User: The target is a homing endonuclease associated repeat-containing protein from Bacillus, possibly one domain of it.

Target sequence: MNRVGTRTKPYTKEELIEILCQKANELGRSPKFYEVIQRHTVIKYFGSFNEGLIAAGLSPNKKTKRLKG

Starting antibody Fv, numbered sequentially along each chain: VH: EVQLVESGGGLVQPGGSLRLSCAASGFISSFDIMHWVRQAPGKGLEWVSAIRDKGGQIYYADSVKGRFTISRDNSKNTLYLQMNSLRAEDTAVYYCAREPFSRESGRIGLDVWGQGTLVTVSS VL: DIQMTQSPSSLSASVGDRVTITCQASQDISKKLNWYQQKPGKAPKLLIYDASKLYTGVPSRFSGSGSGTDFTFTISSLQPEDIATYYCQQSYSQPWTFGQGTKVEIK

Modelled complex:
């Protein structure tokens, strides 16, 4: 039986870079926004998901057309 | 205080091979991206290849894909560029350069460069 | 690939003049644009990153501005030691391409 663990301390930028890079290695490309569990934390720390990708040394995703509703 | 020194350049015939080395003194983080940039005589700068960490992220310019292999040996603090199937248009001074990551500033650009090593590909 | 076009390819100016160099990207690169100085026979040196941020130890007469596709590099008062070729480079997406360079000379 797994116990409910102590929550880890907040992410660092370095940890988020590693998460993005690991996901990119698994996919063979830069991950899309919804392919990363920590996507909102990346936005919080880097300003946008693409800025996180760039900081990680990954190519940013092409800007998708979001139709405003 | 980080210094980069390239070596391994020389004269080689077309179709030949060379291995360039870039020895770093001082600390190179696993979050730093290490680059090779070349400059043909009298011409501008051309990005060639980059690597972050010991092999997790490797990138090449289209002009060198399949012929050049970048690698990094963290135990020797050294970056390598294996160049195979060399062509006359590969003649250039080859620089290694560091692109650091900073929590405060993010990616800073190529802030440390070596002095370059000349590769001449000629019959 | 993102193409980077510098203008002019060369210029000549007097000591004390304001010098302006432009760099245009073939697509939106946000502020991910660096400027380098290269003197003959030497490796390039980083001057400015993220379009406008001055690298440590770089004299304040150097500045940059812009976002998106259009970027400007300025030397507010040209000095004799500023004779060099200047390059822009996009750091947005691989391949991290350079501009063609701008050679700056003193009259």

All structures and binding outcomes here are computer predictions, not measurements.

With the starting design as the reference, is binding increased, decreased or unchanged by VH G106Y with VL K32Y?

Expert: Predicted binding is essentially unchanged, so the reference stays. VH position 106 gains contacts with target F46 and A55. VL Y32 replaces the lysine's salt bridge to target E51 with a hydrogen bond and still touches target I54. VH R52 loses its salt bridge to target E18, so gains and losses may cancel.

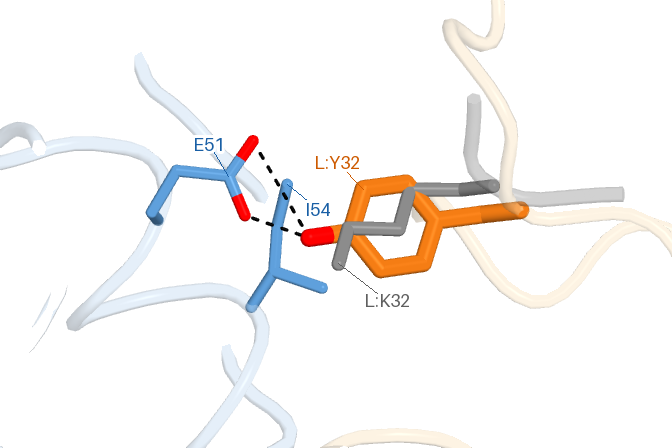
VL K32Y beside target E51 and I54, with the old side chain gray, the new one orange and target residues blue. In every panel, a dashed line is a polar contact in that particular model; the discussion ignores those that don't recur across predictions.

User: Would VH G106Y with VH R107H mature affinity?

Expert: No, it erodes predicted affinity. VH R107 lies against target A55 and hydrogen-bonds to its backbone, whereas the shorter histidine engages target I54 instead. VH Y106 finds no steady partner this time, and VH F101 loses target F46, so the added bulk seems to bring little in return.

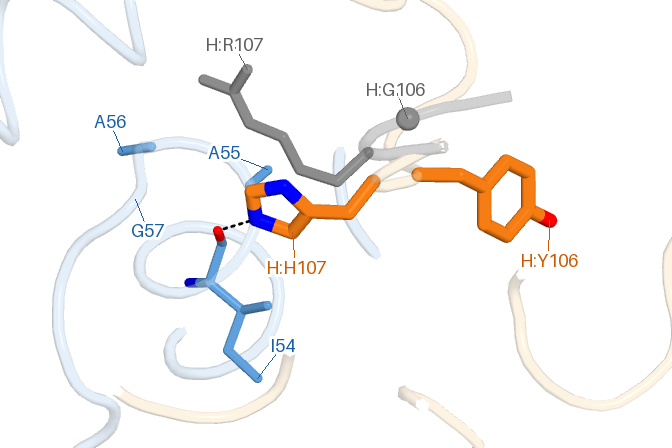
VH R107H and G106Y with target I54, A55, A56 and G57.

User: Does the mutant with VH E99D, VL K32Y and VL Q94Y gain or lose affinity?

Expert: It gains predicted affinity and becomes the reference. VL Q94 only grazes target S59, while Y94 hydrogen-bonds to it through its own backbone. VL Y32 gives up the salt bridge to target E51 but stays against target I54. VH position 99 has no steady contact either way. Elsewhere, VH I33 reaches target G57, and VH D53 no longer sits near the like charge of target E18. No single mutation can take the credit.

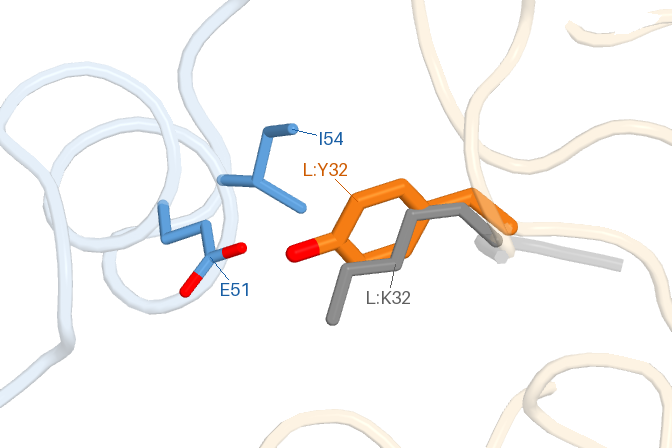
VL K32Y next to target E51 and I54.

User: Do VH F31L, R52L and R103Y together enhance affinity over this reference?

Expert: No, predicted affinity is comparable, and the reference stays. VH position 31 loses its hold on target E14, I17 and E18, and the salt bridges from VH R52 to target E18 and VH R103 to target E14 disappear. The pose shifts, however, setting VH L52 against target G57 and L58, and VH Y103 against target E14 and I17. These new contacts may compensate.

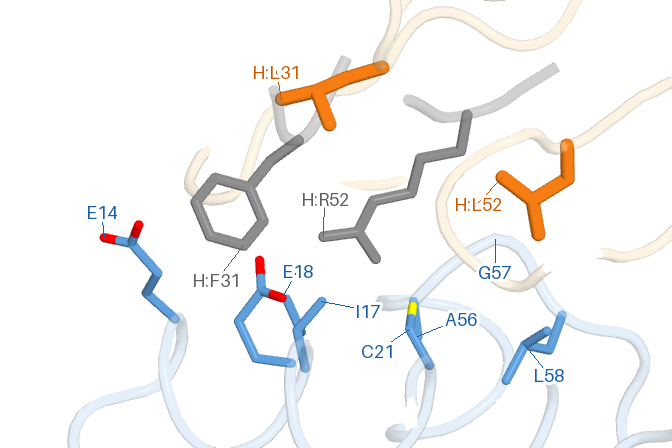
VH R52L and F31L among target E14, I17, E18, C21, G57 and L58.

User: Would VH G55V with VL Y92I hurt binding?

Expert: No real effect is predicted. VH position 55 stays at the fringe, near target N25. VL Y92 rests against target I54 and P60, which isoleucine only brushes. The contacts don't explain why that loss costs so little.

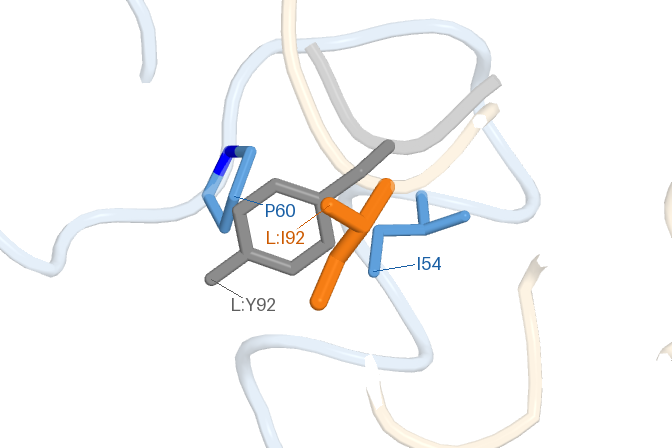
VL Y92I near target I54 and P60.

User: How would you classify the effect of VH I33K with VL S91G on binding?

Expert: As a large predicted decrease. VH I33 sits against target G57, and VL S91 lightly touches target I54. The mutant has no reliable modelled pose, so its contacts are unknown. Lysine may put a charge where a nonpolar side chain fits, or glycine may loosen the VL loop.

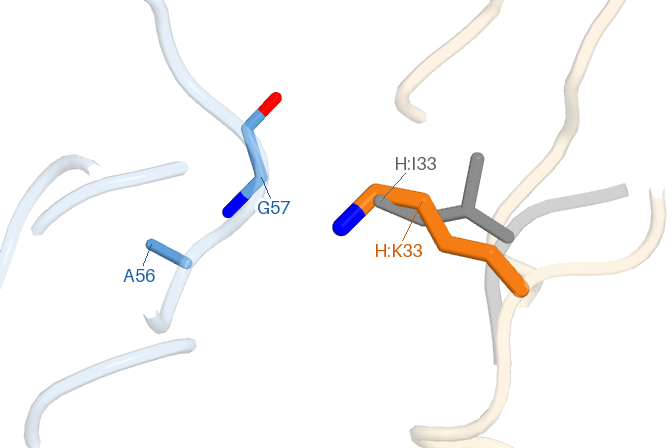
VH I33K with target A56 and G57.

User: Is VH G55S with VL Y32S and Y92R an affinity-maturing change?

Expert: No, predicted affinity falls sharply. VH S55 has no steady contact, and VL S32 hardly reaches target I54, which the tyrosine covers. VL R92 keeps target I54 and forms a salt bridge to target E51, but lets go of target P60. The new charge pair apparently cannot make up for removing both rings from this nonpolar patch.

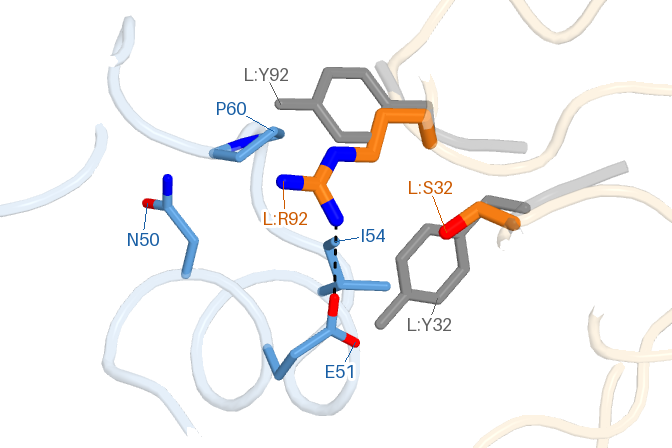
VL Y92R and Y32S around target N50, E51, I54 and P60.

User: Is affinity gained or lost with VH G56K, VH R103Q and VL S93L?

Expert: The prediction is a loss. VH R103 has a salt bridge to target E14 and a backbone hydrogen bond to target K13, and glutamine touches both residues without either bond. VH position 56 still only skims target N25, while VL L93 makes firmer contact with target P60 than serine does. The missing bonds are a plausible cause.

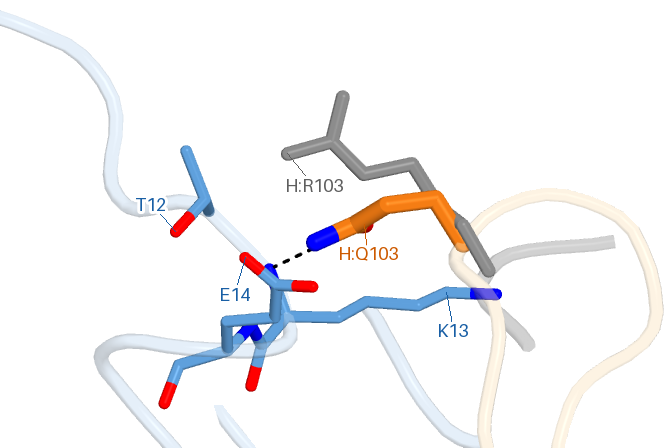
VH R103Q beside target T12, K13 and E14.

User: Does the VH D53I and G55K mutant show enhanced affinity?

Expert: Yes, predicted affinity is enhanced, and this becomes the reference. VH position 53 has no steady contact before or after. VH position 55 goes from brushing target C21 and N25 to bonding with N25 through its own backbone. VH Q57 also moves from target C21 to A24 and G28, hydrogen-bonding to the A24 backbone. The pair may seat this loop better at the end of the target helix.

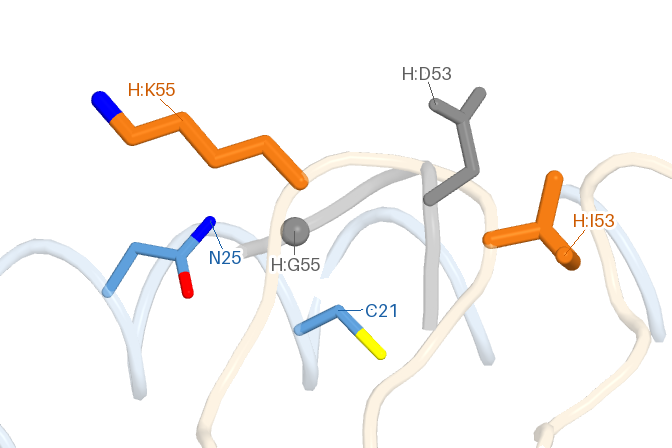
VH G55K and D53I near target C21 and N25.

User: Would VH R52H with VH K54F hurt binding?

Expert: No, it is predicted to help, and the mutant becomes the reference. VH R52 and K54 both form salt bridges to target E18, and both bridges go. VH H52 instead lies against target G57 and L58 and hydrogen-bonds to the G57 backbone, while VH F54 just grazes target C21. VH K55 trades its backbone bond for packing against target N25. A close fit to the target loop may matter more here than pairing with E18.

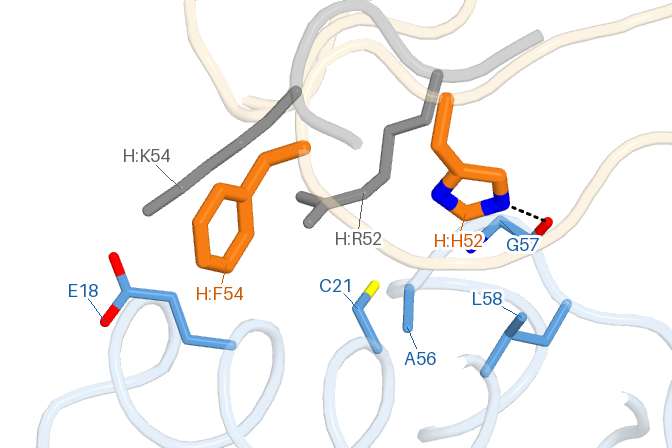
VH R52H and K54F with target E18, C21, A56, G57 and L58.

User: Do VH R103I and VL Y92H increase binding, decrease it or leave it unchanged?

Expert: They decrease predicted binding. VH I103 still touches target E14 but cannot form the arginine's salt bridge. VL H92 keeps the tyrosine's contacts with target I54 and P60. The lost charge pair is the visible difference, though the smaller ring may contribute.

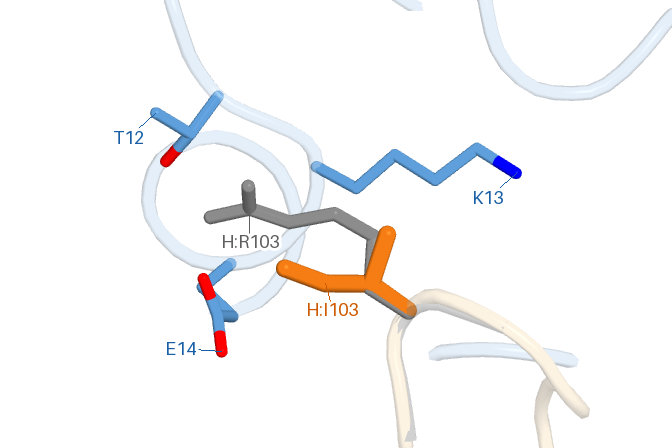
VH R103I beside target T12, K13 and E14.

User: Would VH R103M with VL Y32R count as affinity maturation?

Expert: No, it badly erodes predicted affinity. Methionine likewise touches target E14 without the salt bridge. VL R32 turns the tyrosine's contact with target E51 into a salt bridge and stays against target I54, and VL D28 pairs with target K63. The contacts don't explain so large a drop, but extra charge pairs seem a poor substitute for the original residues.

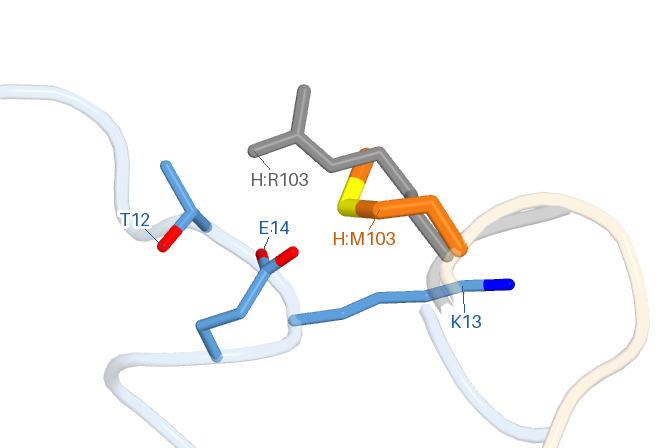
VH R103M with target T12, K13 and E14.

User: Does the mutant with VH F31R, G56D and Y59F lose or gain affinity?

Expert: It is predicted to lose a great deal. VH F31 spans target E14, I17 and E18, whereas arginine keeps E14 and forms a salt bridge to E18 but leaves the nonpolar I17. VH D56 loses the glycine's backbone-to-backbone hydrogen bond with target C21. VH F59 lacks the hydroxyl that bonds to the target S59 backbone. Any of these losses could contribute.

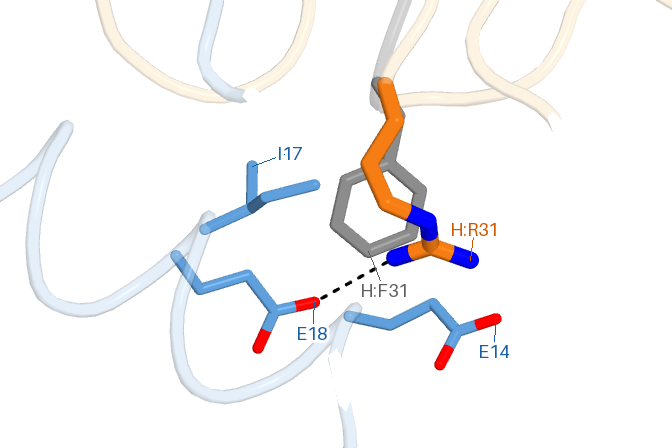
VH F31R against target E14, I17 and E18.

User: Is affinity enhanced by VH I33Q, VH G56Y and VL S93L?

Expert: No, predicted affinity is greatly diminished. VH Q33 retains only slight contact with target G57, and VH H52 switches its backbone partner from target G57 to A56. VH Y56 rests on target N25 but loses the bond to target C21. VL position 93 touches target P60 either way. A side chain at VH 56 may keep the backbones from meeting.

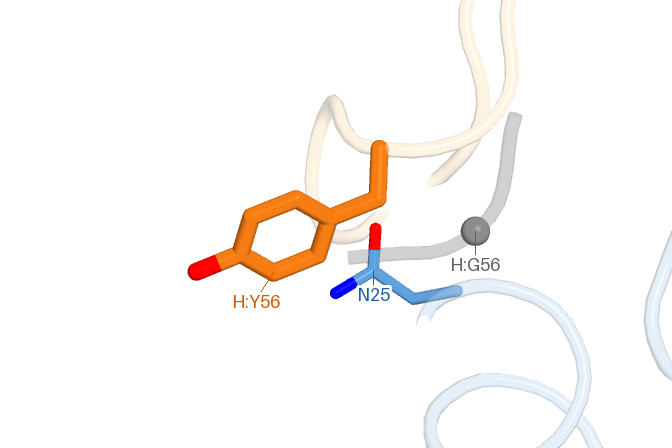
VH G56Y near target N25, with the old binder laid onto the new pose.

User: Would VH R103Y with VL Y92W weaken binding?

Expert: Yes, it is predicted to hurt severely. VH Y103 touches target K13 and abandons the salt bridge to target E14. VL W92 keeps target I54 and P60, but VH Q57 and Y59 lose their hydrogen bonds to the backbones of target A24 and S59. The larger rings may disturb the fit across the interface.

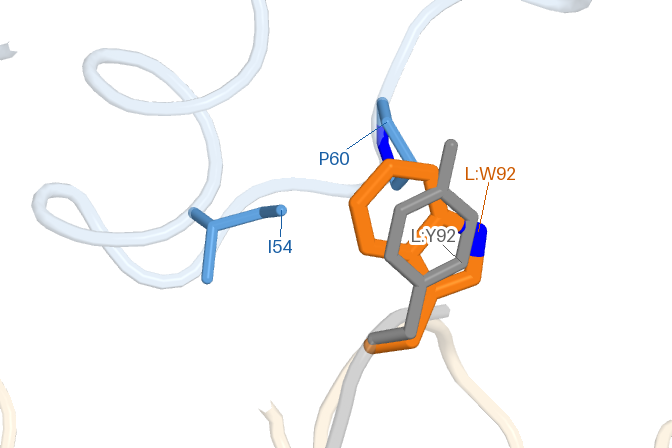
VL Y92W beside target I54 and P60.

User: How does binding change with VH G56M, VH Q57S and VL Y32L?

Expert: Predicted binding decreases steeply. VH M56 touches target C21 without the backbone bond. VH Q57 bonds to the target A24 backbone and contacts target G28, R29 and L58, while the short serine only grazes L58. VL L32 keeps target I54 but loses target E51. The interface thins in both chains, which probably explains the drop.

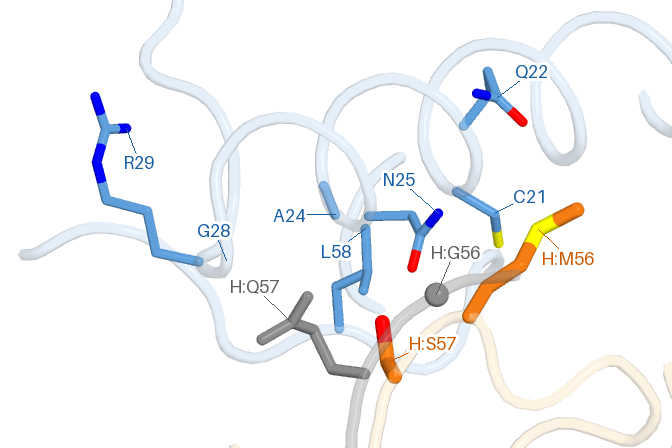
VH Q57S and G56M among target C21, Q22, A24, N25, G28, R29 and L58.

User: Which design is best overall, and what does this target want from a binder?

Expert: The best carries VH R52H, D53I, K54F, G55K and E99D with VL K32Y and Q94Y. It is predicted to bind far better than the starting design, with a confidently modelled interface.

Final sequence: VH: EVQLVESGGGLVQPGGSLRLSCAASGFISSFDIMHWVRQAPGKGLEWVSAIHIFKGQIYYADSVKGRFTISRDNSKNTLYLQMNSLRAEDTAVYYCARDPFSRESGRIGLDVWGQGTLVTVSS VL: DIQMTQSPSSLSASVGDRVTITCQASQDISKYLNWYQQKPGKAPKLLIYDASKLYTGVPSRFSGSGSGTDFTFTISSLQPEDIATYYCQQSYSYPWTFGQGTKVEIK

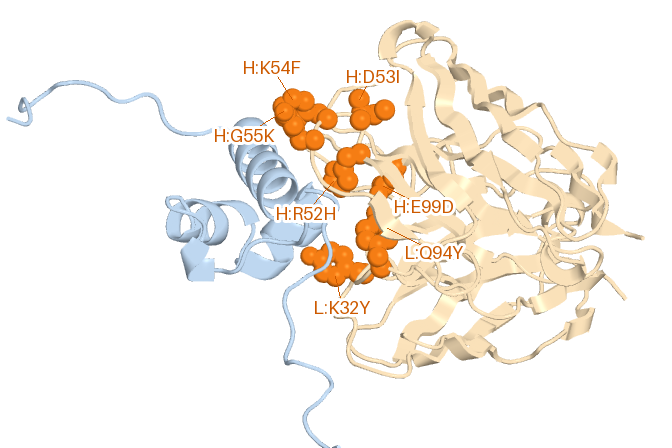
The whole final complex, with the target pale blue, the binder pale orange and side chains that differ from the start as orange spheres.

The mutations come in groups, so individual roles are inferred. Along the target helix from K13 to N25, the predictions favor aromatic VH F31 and F101 over I17, and a positive VH R103 at E14. Further along that helix, they favor a long VH K55 against N25, glycine at VH 56 for the backbone bond to C21, and VH Q57 reaching the A24 backbone.

Around target A55 to S59, they favor nonpolar VH I33 and hydrogen bonds to the target backbone from VH H52, Y59 and R107, with the VL Y94 backbone also engaging S59. Target I54 suits the tyrosines at VL 32 and 92, although isoleucine at 92 is tolerated in one mutant.

The predictions disfavor mutants with polar or charged residues at VH 33, any tested side chain at VH 56, or a shortened VH 57. Replacing VH R103 accompanies a loss except in the mutant whose pose shifts. Salt bridges to target E18 and E51 appear dispensable, and mutants that trade an aromatic ring for one are predicted to bind far worse.